A proline, flanked by a threonine and an aspartate, marks a short loop in the site addressed here on flagellar protein FlbD from an Armatimonadota bacterium. The binder is an antibody Fv. All structures are computed, and so is every verdict on whether an edit strengthens, weakens or maintains binding.

Target sequence: MIKLTLFNDADVIVNADLIEFVERTPDTLVSLTTGKKVMVKESVEDVINKVISYRRLVAKNHRLFGPRGKNYSKTSVRGFGTWT

Starting design: VH: QVQLVQSGAEVKKPGASVKVSCKASGYTFTDGTIHWVRQAPGQGLEWMGYIFPYFDFSNYHQNFKDRVTMTRDTSISTAYMELSRLRSDDTAVYYCARIEVGPGSNHALDPWGQGTTVTVSS VL: DIVMSQSPSSLSASVGDRVTITCKSSQSLYEPDARVNALAWYQQKPGKSPKLLIYWADKLESGVPDRFSGSGSGTDFTLTISSLQPEDFATYYCQQYHSKITFGQGTKLEIK

Predicted complex (target, then binder):
């Protein structure tokens, strides 16, 4: 999710994974894969940088919480001494 | 073919307002921006601002911001530019022109309307 | 606003001549993410609306004769007519669309 600024100075939170096109028309137009469009005060470069920063954060969190297969519910009792 | 057709010539007194229309055909009206550009006699081109019909969104050049209003009616694919508190130096030809929105757009002004002559005289 | 300066302001030339018009912007028009320069060239004949010739600095619009070409990058741009024809008598404008829209002051091309 990234925060962008509308021309009435209101914030909008946009799902960066749904951004399809970013254009100068001459203001910055953000088009979503859903067909929705928003006009934002940020430059095209600012939007791109926010998306890159979001992607880096997601990639970092994926490495921290990636598929480790940890199932803490599997602390089942076994005669031991352990699992197998 | 993509086409912009403008309303006819206007003669106005100082202090009046003028509203110029620009009817679009040959493309989806909400898939482009409409820009207004004027040209005083013997002078160059002056960008006034634009409207994006998709949102009814307009942004104006600072020199016109307090006198210009740009609107549209999507049901008839028509954009409007209204300039108020006219003065003699507003005498010009007023053009509408499109910029296409979307992938593969050249983002240049194409096409242009035929122009609307506005004469402001006492 | 990005200021666009054209040179020369007017020019006289003969049919068959190579004509060069320059345009200089007060800021770079280069867009690194798309690798384009946001500059267009227009031709305007007396009593007519402008006609698009060149977009993205060097791309020829469909239906425009190939004697017209654009070049340049950043702040310095050139429109070239390789062999001037009688129908090329017009005023030529550069236009930036990198940040809002501004036009050069125009170059009037007259046939000798």
């Amino acid at each position: 999710m990234i925060k962008l600024t509308l021309f009435n100075d209101a914030d909008v939170i946009v799902n960066a994974d749904l951004i399809e096109f970013v254009e100068r028309t001459p203001d910055t137009l953000v088009s979503l894969t859903t067909g929705k469009k928003v006009m934002v005060k940020e430059s095209v470069e600012d939007v791109i940088n926010k998306v890159i920063s979001y992607r880096r954060l997601v990639a970092k969190n994926h490495r921290l919480f990636g598929p480790r297969g940890k199932n803490y519910s599997k602390t089942s009792v076994r005669g031991f001494g352990t699992w197998t | 073919q993509v086409q912009l057709v403008q309303s006819g010539a206007e003669v106005k007194k100082p202090g009046a307002s003028v509203k110029v229309s620009c009817k679009a055909s040959g493309y989806t009206f909400t898939d482009g921006t409409i820009h207004w550009v004027r040209q005083a006699p013997g002078q160059g081109l002056e960008w006034m601002g634009y409207i994006f019909p998709y949102f009814d969104f307009s942004n104006y050049h600072q020199n016109f911001k307090d006198r210009v209003t740009m609107t549209r009616d999507t049901s008839i694919s028509t954009a409007y530019m209204e300039l108020s508190r006219l003065r003699s130096d507003d005498t010009a030809v007023y053009y509408c022109a499109r910029i296409e929105v979307g992938p593969g757009s050249n983002h240049a002004l194409d096409p242009w309307g035929q122009g609307t002559t506005v004469t402001v005289s006492s | 606003d990005i200021v666009m300066s054209q040179s020369p302001s007017s020019l006289s030339a003969s049919v068959g001549d190579r004509v060069t018009i320059t345009c200089k912007s007060s800021q770079s028009l280069y867009e690194p993410d798309a690798r384009v320069n946001a500059l267009a060239w227009y031709q305007q004949k007396p009593g007519k609306s402008p006609k698009l010739l060149i977009y993205w600095a060097d791309k020829l619009e469909s239906g425009v004769p190939d004697r017209f070409s654009g070049s340049g990058s950043g702040t310095d741009f050139t429109l070239t007519i390789s062999s001037l024809q009688p129908e090329d008598f017009a005023t030529y404008y550069c236009q930036q669309y990198h940040s809002k829209i501004t036009f050069g002051q125009g170059t009037k091309l007259e046939i000798k």

Numbering runs sequentially along each chain. Binder residues are labelled heavy or light, and all others belong to the target.

In the starting design, which is the first baseline, heavy Y50 lies against the loop of T25, P26 and D27. Heavy F52, Y54, F55 and F57, also in CDR-H2, cover a neighbouring surface that includes L29, K37 and M39. CDR-H3 reaches F21 and E23, while the light chain meets R24 and the helix bearing E45 and I48.

Candidate 1 carries heavy H35S and heavy V101R, and predicted affinity falls. In the baseline, heavy H35 only grazes T25 and P26, as heavy V101 does E23, T25 and L29. The candidate has no reliable pose, so its contacts are unknown. Even lightly engaged positions may have limits on side-chain size.

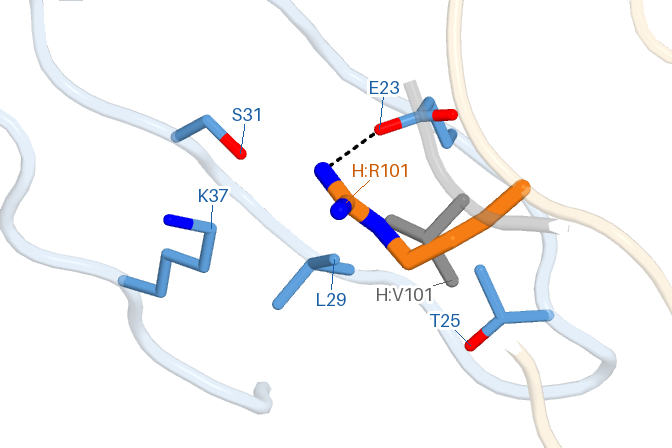
Heavy V101R near target E23, T25 and L29, with the old side chain gray, the new one orange and target residues blue. Throughout, dashed lines are the polar contacts of just the one model drawn; the description keeps to bonds found in a majority of the models.

Candidate 2 combines heavy F55M, heavy F57R and light D33P, a set expected to hurt binding. Heavy M55 keeps V38 and M39 but lets go of L29 and K37, and heavy R57 leaves F7 and M39 to brush N8. Light P33 still rests on I48. Heavy V101 gains L29, while heavy Y54 loses its hydrogen bond to the G35 backbone. Thinner CDR-H2 packing is a plausible cause.

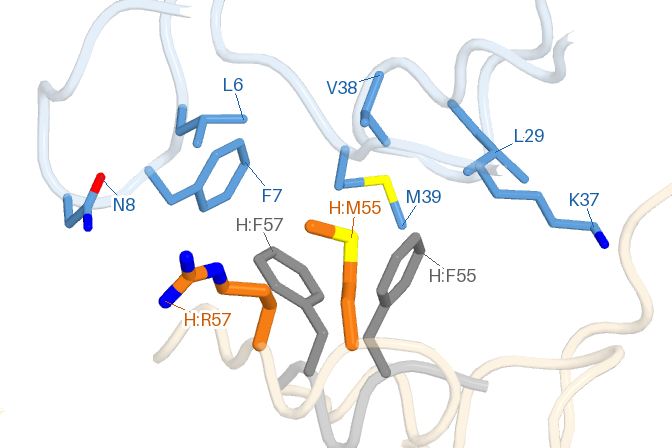
Heavy F55M and heavy F57R with target F7, N8, L29, K37, V38 and M39.

With heavy Y50F and light H98Y in candidate 3, the modelled interaction gets much weaker. No dependable pose emerges. Phenylalanine lacks the hydroxyl through which heavy Y50 bonds to D27, whereas light H98 holds R24 by a backbone hydrogen bond that tyrosine could in principle keep. Suspicion therefore leans toward the heavy edit, though the two are not separated.

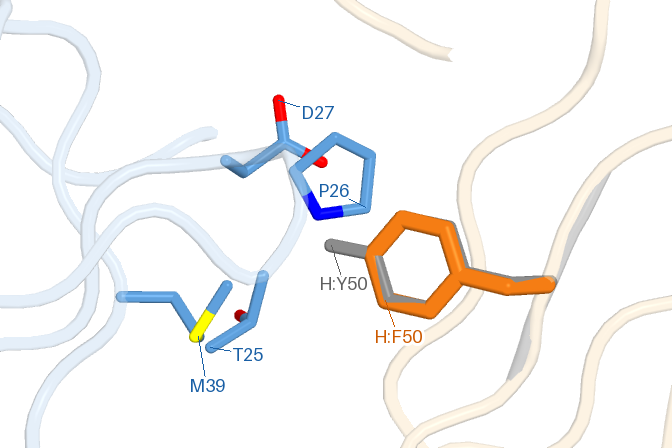
Heavy Y50F, laid onto the baseline pose, with target T25, P26, D27 and M39.

Candidate 4, with heavy Y50R and light E31D, is inferior by the score. The edits replace the ring lying along T25, P26 and D27 with a flexible cation, and shorten the acid that forms a salt bridge with R24. Both charges look complementary on paper, but the pose is uncertain, which suggests that shape and reach matter too.

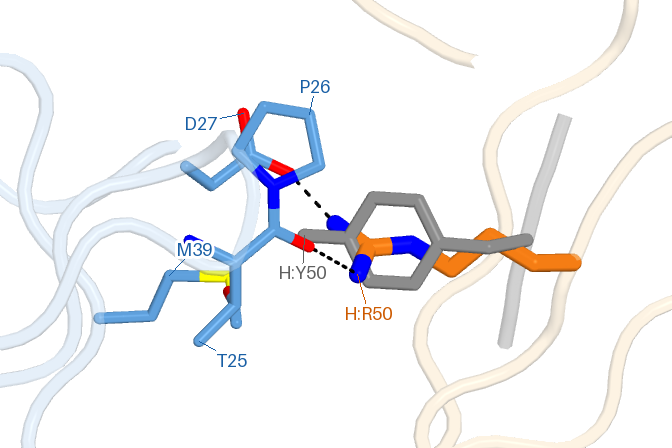
Heavy Y50R beside target T25, P26, D27 and M39.

Candidate 5 pairs heavy Y50I with heavy V101E, and predicted affinity falls steeply. The complex cannot be placed with confidence. Isoleucine offers neither a flat ring for the P26 loop nor a hydrogen bond for D27, and heavy E101 would put an acid near E23. Either could contribute.

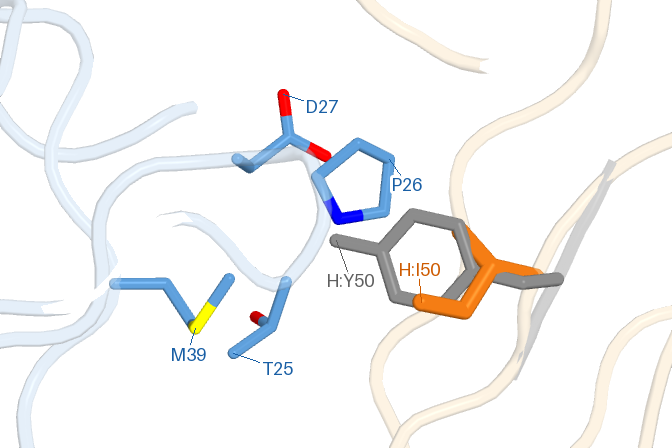
Heavy Y50I, overlaid on the baseline pose, with target T25, P26 and D27.

In candidate 6, heavy F55I, heavy V101P and heavy G104K are together expected to hurt. Heavy F55 spans L29, K37, V38 and M39 in the baseline, whereas heavy V101 is barely engaged and heavy G104 has no steady partner. Adding a proline and removing a glycine could reshape CDR-H3, but without a trustworthy pose the cause stays open.

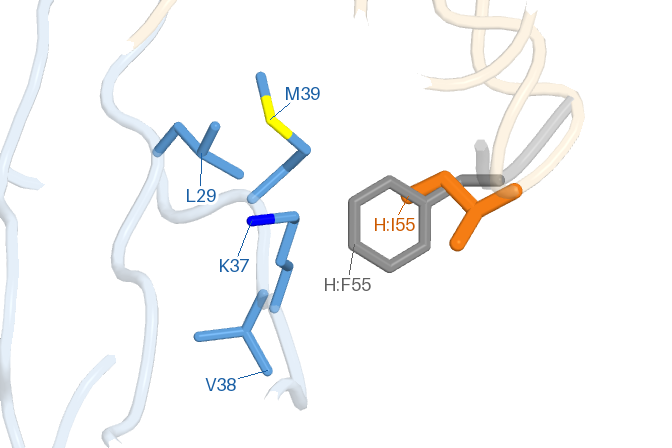
Heavy F55I, laid onto the baseline pose, with target L29, K37, V38 and M39.

Candidate 7 introduces heavy F55E and heavy N59I, and predicted affinity holds about level. Heavy E55 trades broad packing for a hydrogen bond to the M39 backbone, and heavy I59 trades a hydrogen bond to D27 for packing against F7. Heavy Y50 slips off P26, but heavy D31 pairs with K37, heavy V101 meets L29 and heavy H107 meets T25. Gains and losses seem to cancel, and the baseline stays.

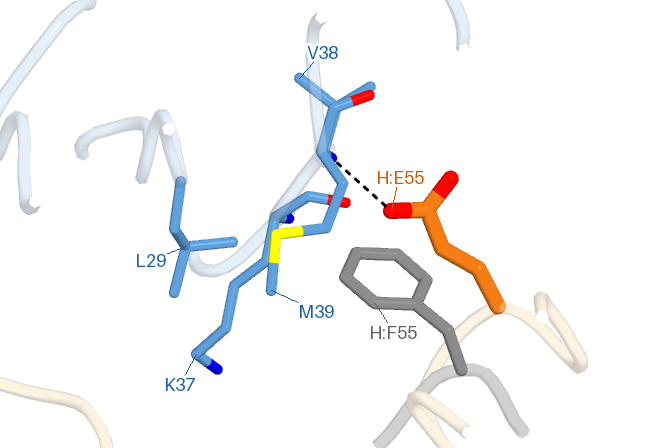
Heavy F55E with target L29, K37, V38 and M39.

Heavy Y54D and heavy H107N make up candidate 8, whose modelled interaction is about as strong as before. Heavy D54 forms a salt bridge with K37, perhaps making up for the tyrosine's packing there and its bond to G35. Heavy N107 merely skims R24, giving up the histidine's hydrogen bonds to E23 and the R24 backbone. Neither edit is taken forward from this candidate.

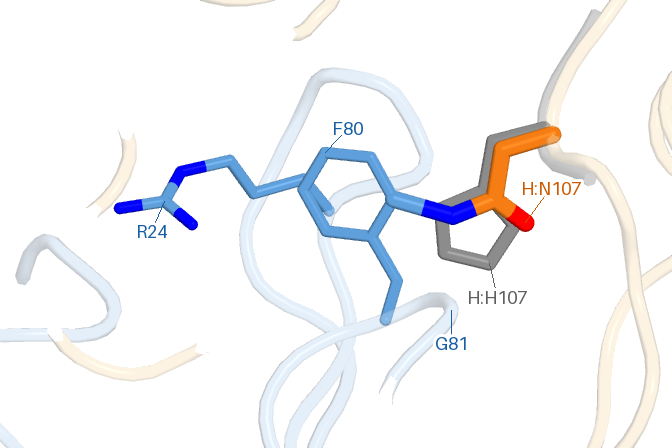
Heavy H107N, with the old binder laid onto the new pose, near target R24, F80 and G81.

Candidate 9 has heavy F52H and heavy P103I, and is far inferior by the score. Heavy F52 normally covers L29 and M39, and heavy P103 sits against F21. No convincing pose is found for the replacements. A polar ring probably suits that greasy patch poorly, and losing the proline may also loosen CDR-H3.

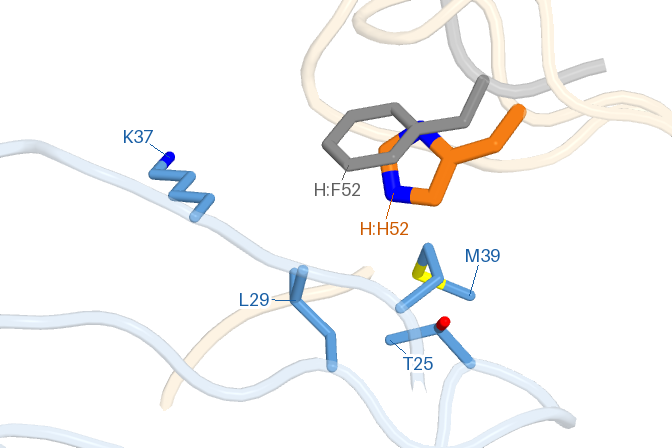
Heavy F52H among target T25, L29, K37 and M39.

For candidate 10, heavy F57L and light H98R are expected to make little difference. Heavy L57 loses M39 and hardly reaches F7. Light R98 forms a salt bridge with E45 but lies against the like-charged R24. Elsewhere, heavy D31, N59 and V101 pick up K37, F7 and L29 respectively, while heavy Y50 loses P26 and heavy F55 loses L29 and M39. The exchange looks even, and the baseline is kept.

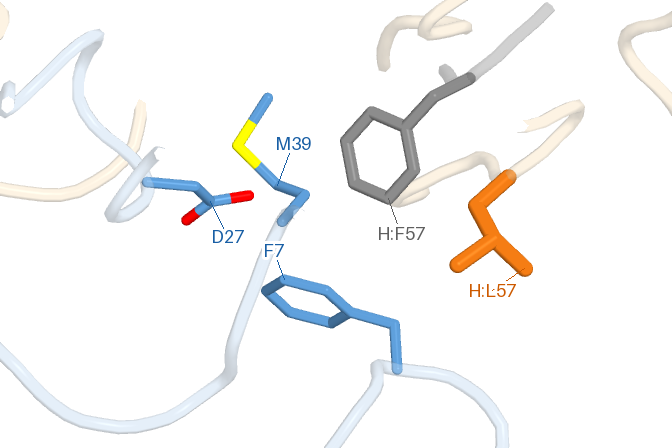
Heavy F57L with target F7, D27 and M39.

Candidate 11 joins heavy V101R to heavy P103M, and the modelled interaction gets weaker. Unlike the loosely engaged valine, heavy R101 pairs with E23 and presses on L29, but it also approaches the positive K37. Heavy M103 contacts W83 instead of F21. The pose shifts, breaking the hydrogen bonds from heavy Y54 to G35 and light H98 to R24. The new salt bridge apparently cannot repay that disruption.

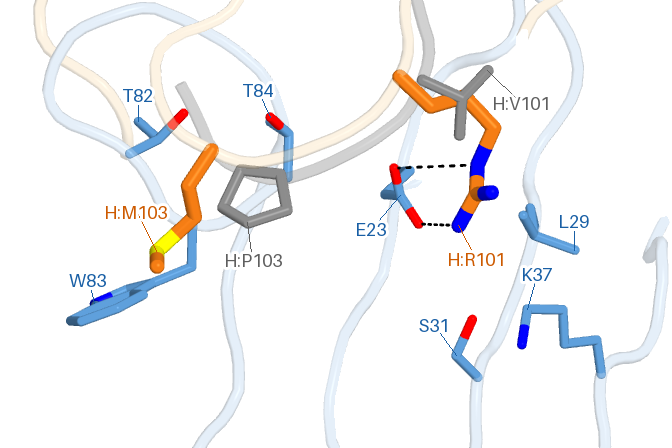
Heavy V101R and heavy P103M, with the old binder laid onto the new pose, near target E23, L29, K37 and W83.

Candidate 12 brings heavy Y54Q, heavy V101K and heavy G102Y, and predicted affinity falls sharply. The pose is unresolved. Heavy G102 ordinarily bonds to E23 through its backbone, an approach that a bulky ring might obstruct. The loss of heavy Y54's ring from K37 and the added charge at heavy 101 are other possible causes.

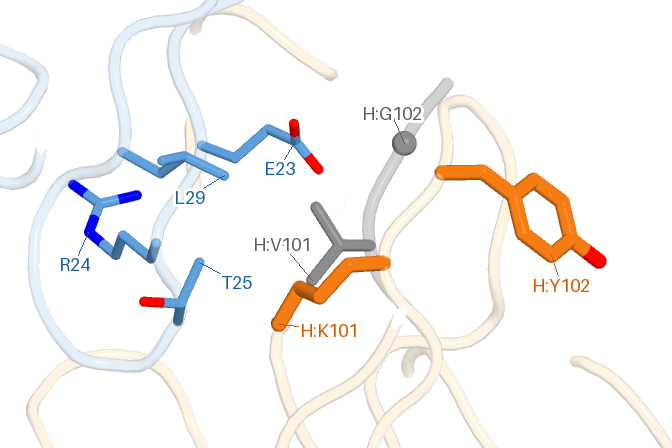
Heavy V101K and heavy G102Y with target E23, R24, T25 and L29.

Candidate 13 carries light D33F and light H98K, and predicted affinity rises. Light D33 touches I48 but holds a negative charge close to E45; light F33 removes that charge and lies along E45, I48 and I52. Light K98 preserves the backbone hydrogen bond to R24. Relieved repulsion and fuller coverage of the helix are a likely explanation, although neither edit is tested alone. Both enter the baseline.

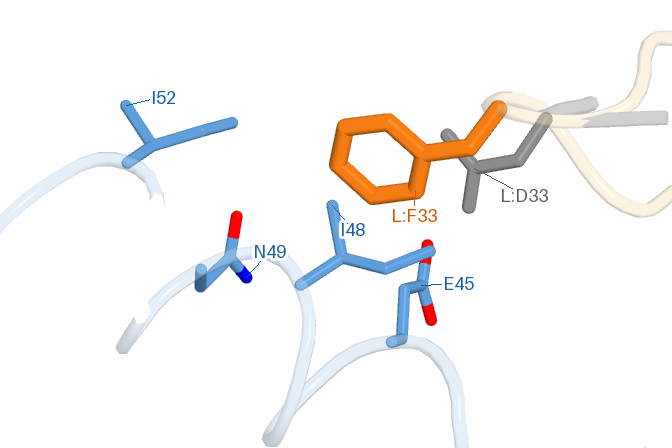
Light D33F against target E45, I48, N49 and I52.

With heavy F52L, heavy N59R and heavy P103A in candidate 14, the modelled interaction gets far weaker. Heavy R59 turns a hydrogen bond with D27 into a salt bridge, heavy A103 still meets F21, and heavy H107 gains a hydrogen bond to E23 that the current baseline lacks. Heavy L52, however, keeps L29 and loses M39. That is the visible loss, hinting that aromatic coverage here outweighs the polar gains.

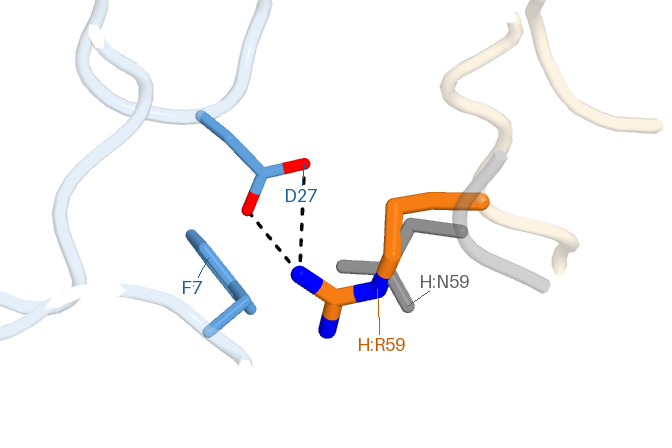
Heavy N59R with target F7 and D27.

Candidate 15, with heavy F52D and heavy H107Y, is expected to hurt badly. Heavy D52 abandons the packing on L29 and M39, leaving only faint contact with T25 and M39. Heavy Y107 adds a hydrogen bond to the existing contact with E23, and heavy H35 and V101 settle against P26 and T25. Once more, gains elsewhere seem unable to replace the ring at heavy 52.

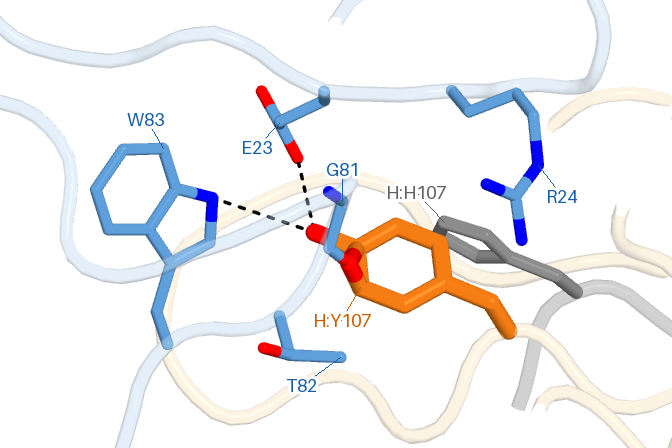
Heavy H107Y near target E23, R24 and W83.

Candidate 16 couples heavy Y50F with light F33E and is far inferior by the score. It yields no reliable pose. The heavy edit deletes a hydroxyl that now bonds to both T25 and D27, while the light edit swaps the ring on the helix for an acid near E45. Both candidates containing heavy Y50F fare very poorly, which implicates the hydroxyl without isolating it.

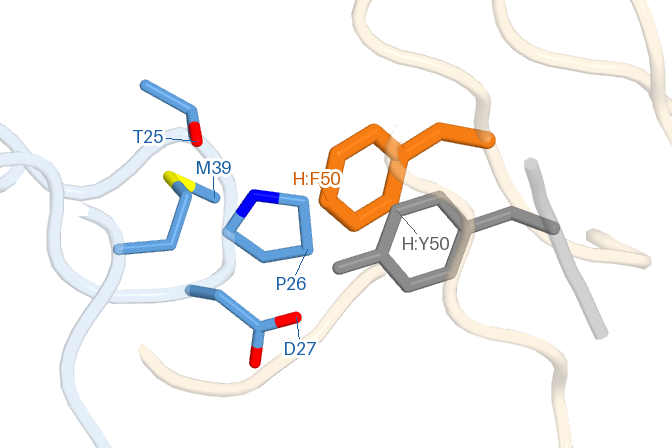
Heavy Y50F with target T25, P26, D27 and M39.

In candidate 17, heavy F55I and light A34E are expected to help. Heavy I55 retains only K37 from the phenylalanine's partners, and heavy F52 now reaches K37 as well. Light E34 forms a salt bridge with R24, where alanine has no steady contact. That pairing may outweigh the reduced packing, and both edits join the baseline. Heavy I55 also appears in candidate 6, so the loss there may stem from the accompanying edits.

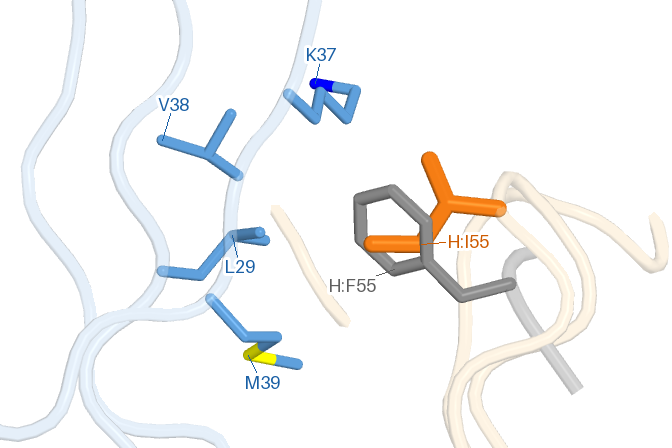
Heavy F55I with target L29, K37, V38 and M39.

Candidate 18 combines heavy H107N, heavy L109M and light Y97V, and the modelled interaction gets stronger. Heavy 107 only brushes R24 before and after, heavy 109 has no stable target contact in either form, and light V97 adds a faint touch on R24 to that on P26. These contacts do not explain the gain. All three edits are kept.

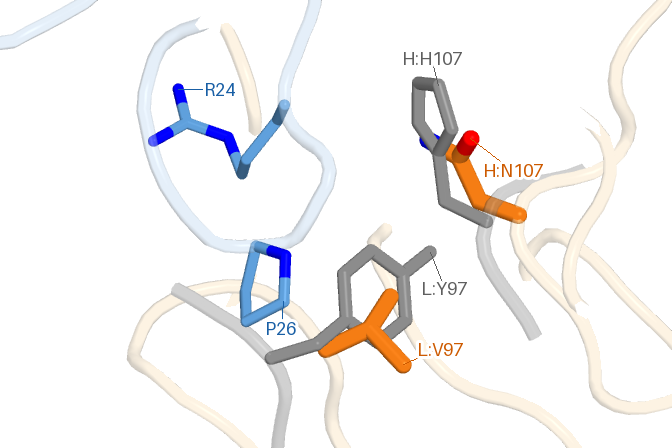
Heavy H107N and light Y97V near target R24 and P26.

Candidate 18 is the best design overall, far superior to the start by the score and with a confidently predicted interface. It carries heavy F55I, H107N and L109M, together with light D33F, A34E, Y97V and H98K.

Final design: VH: QVQLVQSGAEVKKPGASVKVSCKASGYTFTDGTIHWVRQAPGQGLEWMGYIFPYIDFSNYHQNFKDRVTMTRDTSISTAYMELSRLRSDDTAVYYCARIEVGPGSNNAMDPWGQGTTVTVSS VL: DIVMSQSPSSLSASVGDRVTITCKSSQSLYEPFERVNALAWYQQKPGKSPKLLIYWADKLESGVPDRFSGSGSGTDFTLTISSLQPEDFATYYCQQVKSKITFGQGTKLEIK

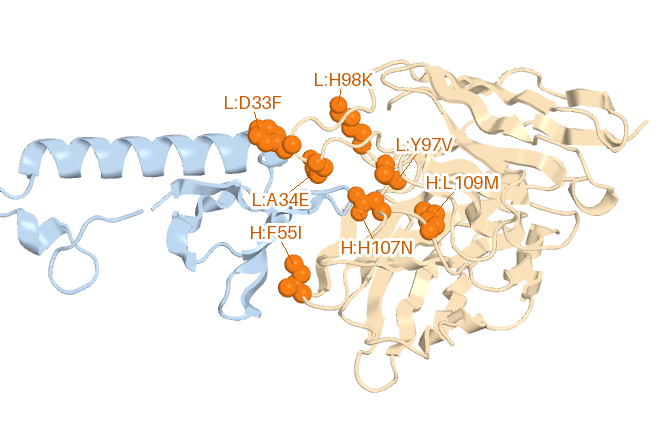
The whole final complex, with the target pale blue, the binder pale orange and side chains that differ from the start as orange spheres.

For this target, the predictions favor an aromatic core in CDR-H2: a tyrosine at heavy 50 that lies over P26 and bonds to T25 and D27, and a phenylalanine at heavy 52 across L29, K37 and M39. Around that core, heavy Y54 meets G35 and K37, heavy I55 meets K37, heavy F57 covers F7 and M39, and heavy N59 bonds to D27. These outer positions appear more tolerant when other contacts compensate. In CDR-H3, the favored residues are a small valine at heavy 101, a glycine at heavy 102 whose backbone reaches E23, and a proline at heavy 103 against F21.

On the light chain, the predictions favor a hydrophobic ring at light 33 against E45 and I48, and acidic side chains near R24. Light E31 holds that salt bridge in the final model; the one from light E34 appears on its introduction but is not among the final contacts.

Because the edits come in groups, the cautions are inferences too. The predictions argue against removing the hydroxyl at heavy 50, replacing the phenylalanine at heavy 52, putting charge or bulk at heavy 101 to 103, and placing an acid next to E45.